Reshaping a nanobody against a DUF4890 protein

The target is a DUF4890 domain-containing protein from Bacteroidota, possibly a single domain of it: MKKIMILVLVFGTTFGFSQQREQRNEARKAMLQERQNLTAEQKAELSTKKLALQLDLTEAQQKSVYQVQLEMAKTREINMKDRKANADKTDFYHKANTRLDHQMAHQEKMKAILSEKQYALWKENMGKRKRGKAKGIRNNN

The starting binder is a 115-residue nanobody, numbered sequentially rather than by an antibody scheme: QVQLVESGGGLVQAGGSLRLSCAASGFTISSNLMAWYRQAPGKEREWVAAIVYTEDITKYADSVKGRFTISRDNAKNTVYLQMNSLKPEDTAVYYCYVLRSQRYWGQGTQVTVSA

Modelled complex:
Amino acid sequence: MKKIMILVLVFGTTFGFSQQREQRNEARKAMLQERQNLTAEQKAELSTKKLALQLDLTEAQQKSVYQVQLEMAKTREINMKDRKANADKTDFYHKANTRLDHQMAHQEKMKAILSEKQYALWKENMGKRKRGKAKGIRNNN
Amino acid sequence: QVQLVESGGGLVQAGGSLRLSCAASGFTISSNLMAWYRQAPGKEREWVAAIVYTEDITKYADSVKGRFTISRDNAKNTVYLQMNSLKPEDTAVYYCYVLRSQRYWGQGTQVTVSA
Repeated sequence: MKKIMILVLVFGTTFGFSQQREQRNEARKAMLQERQNLTAEQKAELSTKKLALQLDLTEAQQKSVYQVQLEMAKTREINMKDRKANADKTDFYHKANTRLDHQMAHQEKMKAILSEKQYALWKENMGKRKRGKAKGIRNNN
Repeated sequence: QVQLVESGGGLVQAGGSLRLSCAASGFTISSNLMAWYRQAPGKEREWVAAIVYTEDITKYADSVKGRFTISRDNAKNTVYLQMNSLKPEDTAVYYCYVLRSQRYWGQGTQVTVSA
């Protein structure tokens, strides 16, 4: 009786943790798929509102940031189509170099729109997101 | 093909004014970040002023703030730099700049401010 109770408790807790992890993984997958179905315009609207809240953007800054975010969302759409069409042609260096060039251009555009204080906070938030990507749980496009 | 053509440079006395123009082709200036840079002999190219996208958010280097004004005319697809109260240290080649997928520069226009 004492051994059976211990086995039931250990088995029950292990099973519960596995189910909870599986449910979080399914919710994450569903959320990622929903983001893929958004239009470039919708993605830009959502990311601009998020940045407006994080950085206390003026209305004029929000309009300019929206254009930057829209450019990024459209570029991602083009890149996804190219990857599907050329799935067996892989050049890691060229792909990595191109992504870094786009990121550098994006940072320069944000620096021109944002105040010095806002830009510093935006850069800090980018560092936190890079640490999240280093855990390997997110698409890094 | 993206092209930027500067004009309006020349020789001017200290305290005088000039207006530079940058005629753009191959893209629409209202949808892009536009800027002016300058390079004095023997010095690094330095940023002067920027005008962003769909609104008149303008930014200036401290050395020109209050004296220079960046503006645009979307109908002419042209960016301007109004330079007032010119000083000898403003002497440089002035470059128009746009950032798209890559950086594009004009040929430059010489501004010389005599004492």

The site is mostly helical, taking in the target's A60 to V68 and D101 to L114, with both charged and nonpolar side chains. All structures and outcomes here come from computation, not from measured affinities.

Each step makes substitutions in the current lead and is compared with it. The first lead is the starting nanobody, which has no dependable modelled position on the target.

What does S31H do in the binder's CDR1? Prediction: it binds more weakly. Neither version docks convincingly, so contacts cannot explain the difference.

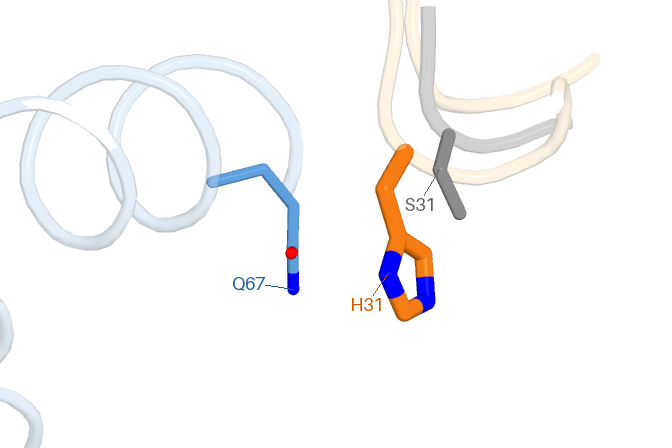
S31H near the target's Q67, with the old side chain in gray, the new one in orange and target residues in blue. In every panel, a dashed line is a polar contact in that particular model; the text follows the consensus of the predictions, so the two can differ.

How does V52T + L99K fare? Prediction: binding is worse. Two nonpolar residues in CDR2 and CDR3 turn polar, but placement remains too uncertain to say why that hurts.

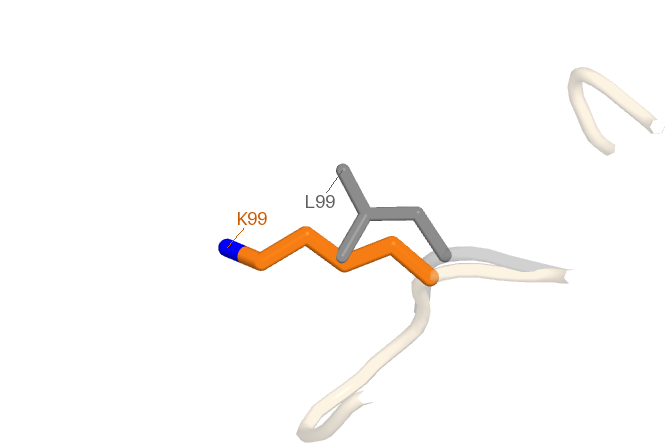
L99K, with the old binder laid onto the new pose and no target residue close enough to draw.

What about I57L + T58I in CDR2? Prediction: the pair binds far more tightly and becomes the current lead. A defined complex appears, with the binder's L57 against the target's Q61 and I113. The binder's I58 makes no consistent contact, though it could shape the loop, so the credit is shared.

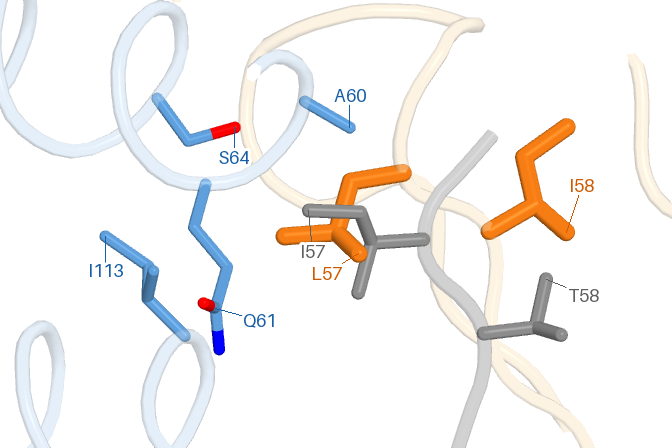
I57L + T58I near the target's A60, Q61, S64 and I113.

What happens with T54A? Prediction: the nanobody binds far more weakly. The lead's T54, in CDR2, rests against the target's K63, and with alanine the docking becomes unreliable. The missing hydroxyl or methyl group may have supported that contact or the loop itself.

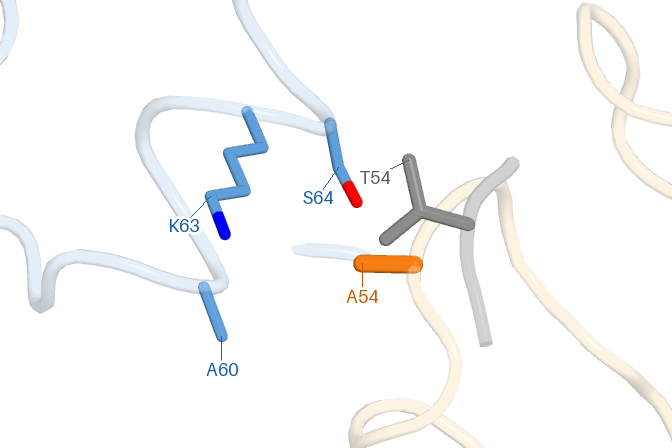
T54A beside the target's A60, K63 and S64.

And L33V + V52I + Y53W + Y97L? Prediction: much worse binding. In the lead, L33 grazes the target's A112, while V52 meets A112 and I113 and makes a backbone hydrogen bond to S64. The lead's Y53 and Y97 hydrogen-bond to the target's E71 and E108. The variant has no settled placement, and no single substitution can be blamed.

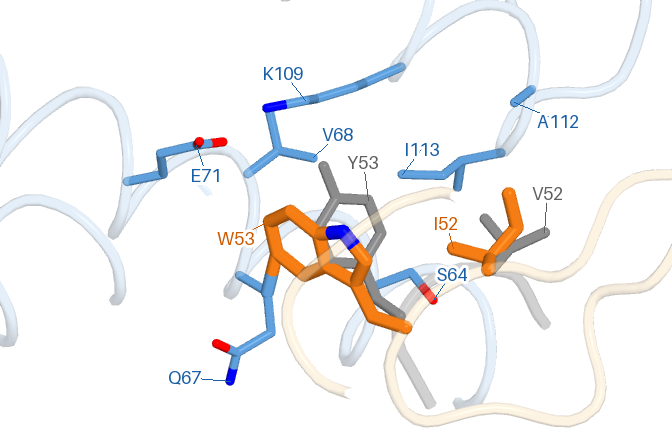
Y53W and V52I among the target's S64, Q67, V68, A112 and I113.

Where does D56Y lead? Prediction: it binds far worse. The binder's D56, in CDR2, touches the target's A60 and forms a salt bridge with K63. Tyrosine removes the charge and adds bulk, either of which could explain why the complex loses definition.

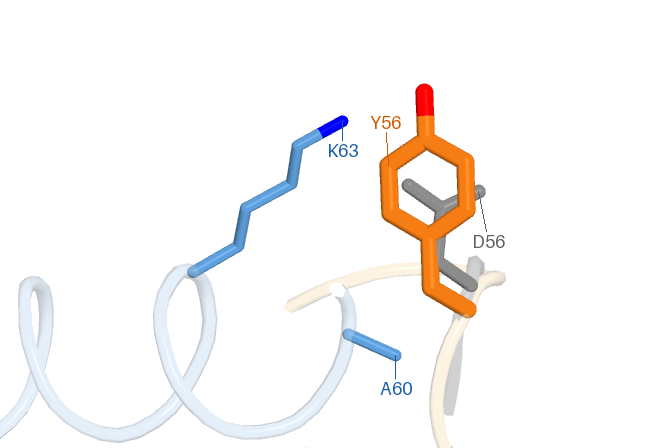
D56Y next to the target's A60 and K63.

How about Y53S + S101G? Prediction: binding is much weaker, with no reliable arrangement. The binder's Y53 reaches across the target's S64, Q67, V68, E71, K109 and I113, whereas its S101 only brushes D101, H102 and A105. Serine probably covers too little of the first patch, although glycine may also loosen CDR3.

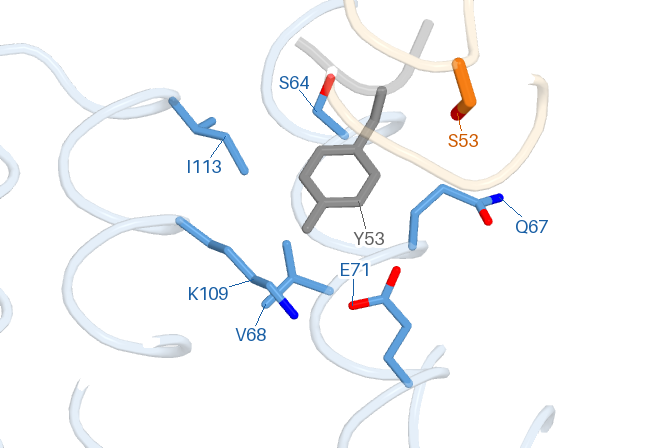
Y53S, laid onto the earlier design's pose, near the target's S64, Q67, V68 and I113.

What comes of V52Q + Y53H + L99K + S101Y? Prediction: this variant binds far more weakly and docks uncertainly. The binder's V52 and Y53 both contact the target's I113, and polar replacements may suit it poorly. The binder's L99, which lies along the target's E108 and K109, also gains a charge that the lysine could repel.

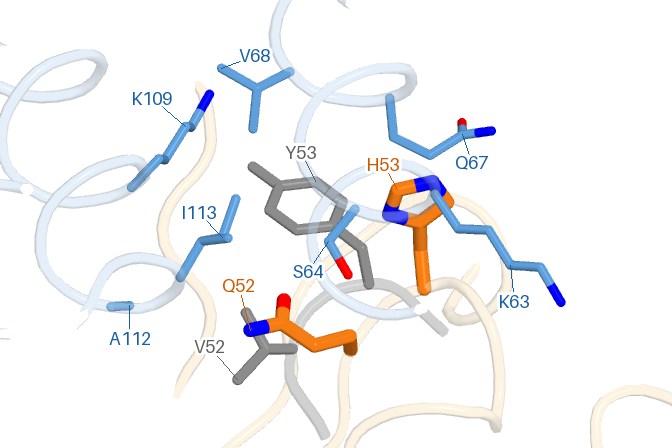
Y53H and V52Q, laid onto the earlier design's pose, near the target's S64, A112 and I113.

What is the effect of S31N + L57I? Prediction: weaker binding. The binder's N31 only skims the target's Q67, and I57 touches A60 and Q61, leaving I113. The binder's L33 and K59 gain contacts, but its Y53 loses the target's K109 and its D56 loses the salt bridge. A complex still forms, hinting that I58 contributed to the earlier gain.

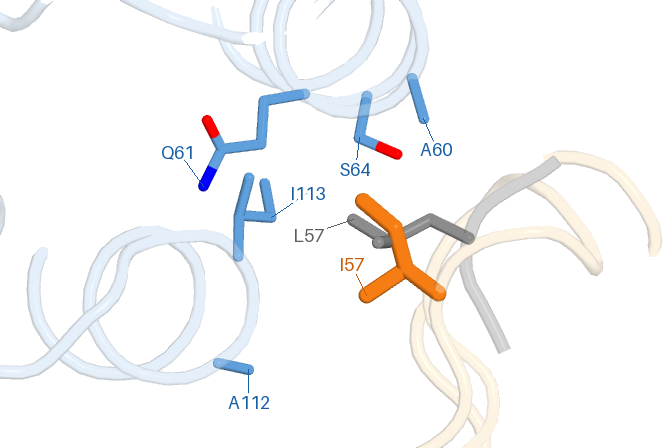
L57I near the target's A60, Q61 and I113.

How does S31L + Y53F compare? Prediction: it binds about as well, and the lead stays. The binder's L31 sits more fully against the target's Q67. Its F53 gives up the hydrogen bond to E71 but keeps tyrosine's other partners, suggesting that the hydroxyl is dispensable, unless L31 compensates.

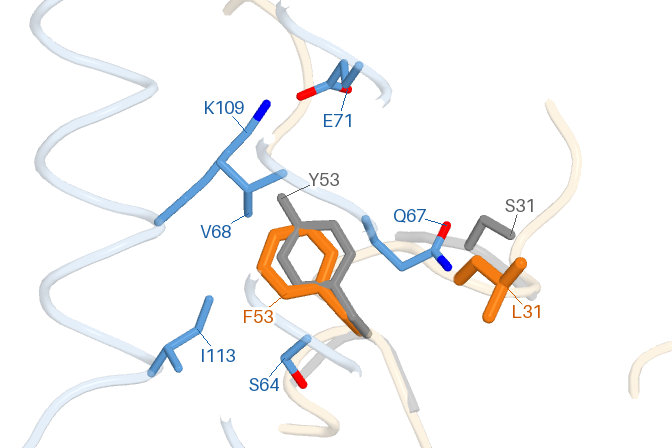
Y53F and S31L around the target's Q67, V68, E71 and I113.

What follows from Y97N + L99M + S101M + R103H in CDR3? Prediction: the nanobody binds much worse, and its position becomes unclear. The lead holds the target's E108 through a hydrogen bond from Y97, a salt bridge from R103 and contact with L99. Shorter asparagine and mostly neutral histidine may fail to hold that carboxylate, though the methionines could matter too.

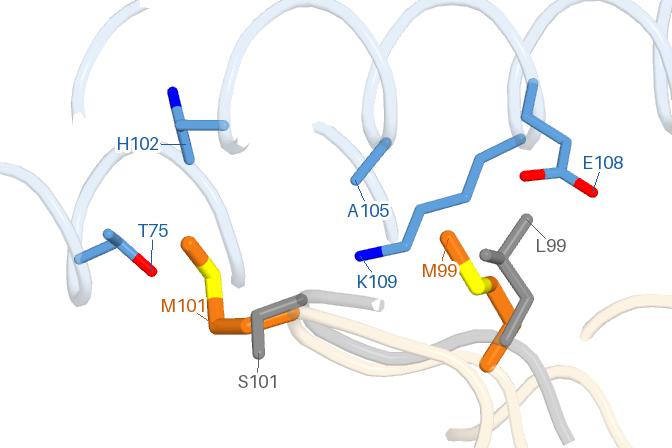
L99M and S101M near the target's H102, A105, E108 and K109.

And S31D + L57I? Prediction: it binds more weakly. The binder's D31 has no lasting contact, and I57 again trades the target's I113 for A60. The binder's K59 gains A112 and the L114 backbone, while its Y53 loses K109. The repeated pattern suggests that leucine, branching farther from the backbone, reaches I113 better.

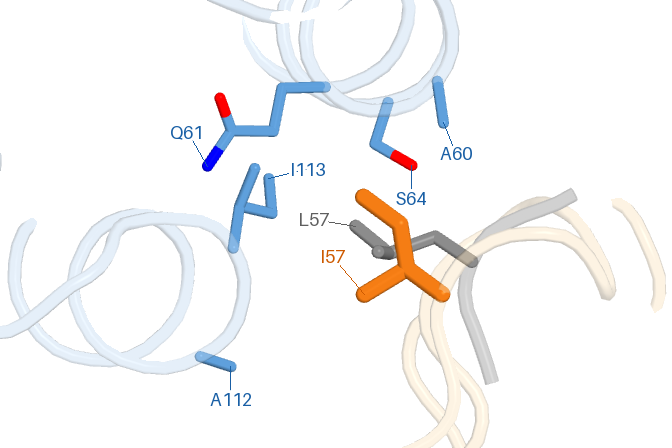
L57I beside the target's A60, Q61, A112 and I113.

What does L57F + R100F bring? Prediction: far weaker binding, without a dependable docking. A ring may fit poorly where the binder's L57 meets the target's Q61 and I113. The binder's R100 makes a backbone hydrogen bond to K109, so the contacts say little about its side chain.

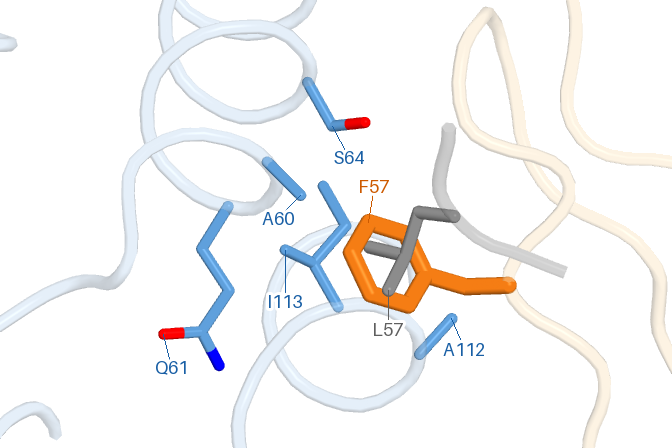
L57F near the target's Q61, A112 and I113.

How does S31T + D56L + Y97L + S101A turn out? Prediction: it binds worse. The binder's L56 touches the target's K63 but cannot pair with its charge, and L97 loses the hydrogen bond to E108. Its T31 falls out of contact, its Y53 loses K109, and its A101 stays as peripheral as serine. The missing polar links are a plausible cause.

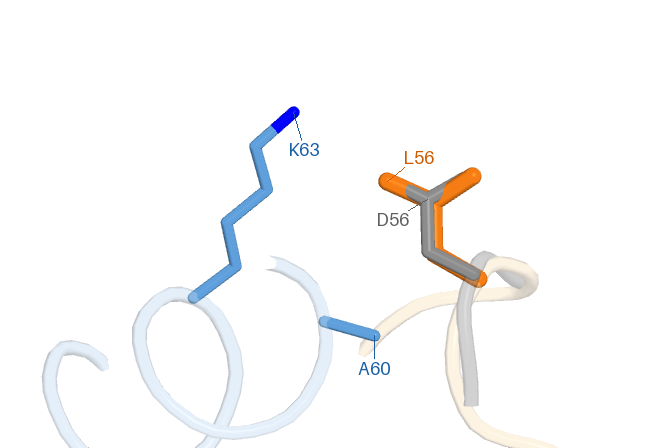
D56L beside the target's A60 and K63.

What about Y53W + S101L? Prediction: binding is much weaker. As in the earlier tryptophan variant, no clear complex emerges. The double ring may be too large for the patch around the target's S64 and I113, but neither step tests it alone.

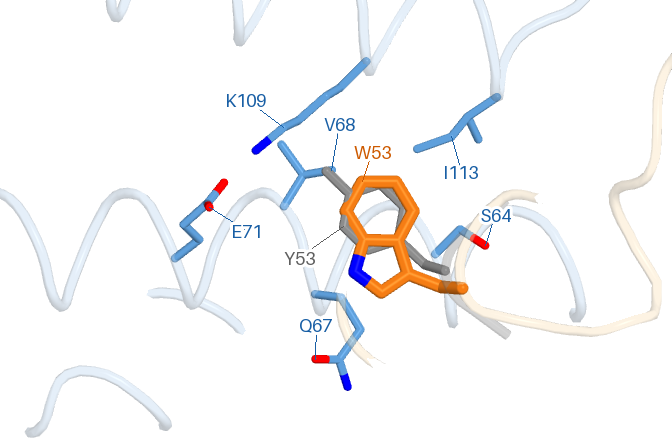
Y53W among the target's S64, Q67, V68, E71, K109 and I113.

What happens with S31T + T54V + L57V + S101A? Prediction: this binds far worse and has no trustworthy placement. T31 and A101 have already appeared in a docked binder, so suspicion falls on the valines. One removes the hydroxyl near the target's K63, and the other shortens the reach toward I113.

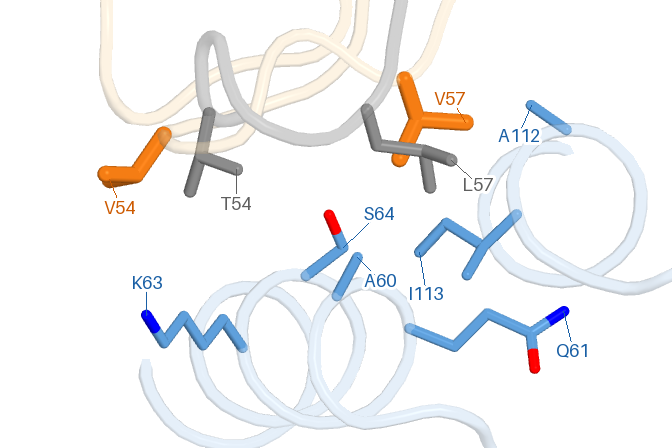
L57V and T54V near the target's Q61, K63, S64 and I113.

What does Y53L do? Prediction: it binds more tightly and becomes the current lead. Leucine keeps the target's S64, Q67, V68 and I113 while giving up E71 and K109. The binder's S31 now rests on and hydrogen-bonds to the target's Q67, and its T54 hydrogen-bonds to S64. A compact hydrophobic side chain may let these neighbors settle closer.

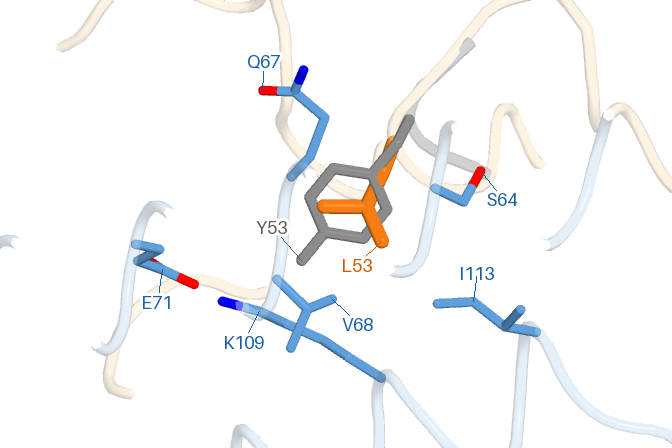
Y53L among the target's S64, Q67, V68 and I113.

How does S31H + T54S + E55D + Q102R fare? Prediction: it binds better and takes over as the current lead. The binder's R102 forms a salt bridge with the target's D101, where glutamine had no regular partner. Its S54 lies against K63 and S64, with a backbone hydrogen bond to the latter, and its H31 touches Q67 without serine's hydrogen bond. The binder's D55, like E55, makes no consistent contact, while its L53 loses V68 and its D56 loses A60. The new charge pair is a likely contributor, but it is not tested alone.

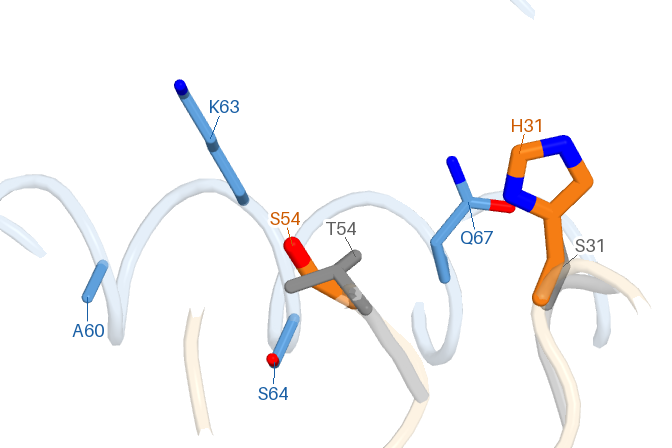
T54S and S31H near the target's K63, S64 and Q67.

The best design overall carries S31H + Y53L + T54S + E55D + I57L + T58I + Q102R. It has a confidently modelled interface and is predicted to bind far more tightly than the start: QVQLVESGGGLVQAGGSLRLSCAASGFTISHNLMAWYRQAPGKEREWVAAIVLSDDLIKYADSVKGRFTISRDNAKNTVYLQMNSLKPEDTAVYYCYVLRSRRYWGQGTQVTVSA

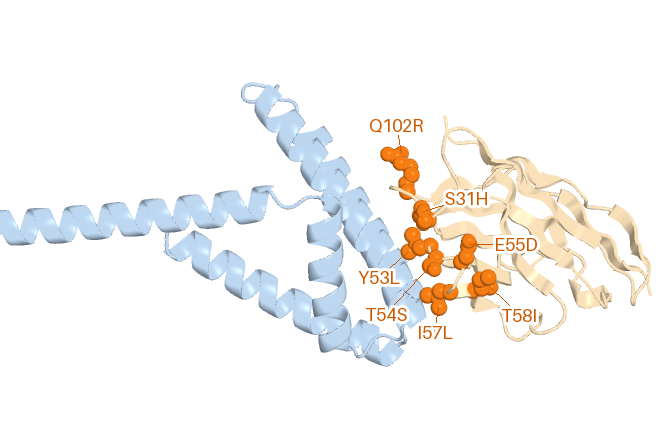
The final complex, with the target in pale blue, the binder in pale orange and side chains that differ from the start as orange spheres.

For this target, the predictions favor a hydrophobic CDR2 core around I113, with valine at binder position 52 and leucines at 53 and 57. Beside it, they favor serine or threonine at 54 near the target's K63 and S64, and aspartate at 56 to pair with K63. The binder's K59 adds a hydrogen bond to the target's A112 backbone.

In CDR3, the favored design places Y97 and R103 on the target's E108, L99 along A105, E108 and K109, and R102 opposite D101. Binder position 31 looks context-dependent, since histidine appears in both a loss and a gain.

The predictions argue against alanine at binder position 54 and tyrosine at 56. With less certainty, because other substitutions came along, they also disfavor tryptophan, serine or histidine at 53, isoleucine, valine or phenylalanine at 57, and removing the partners of the target's E108.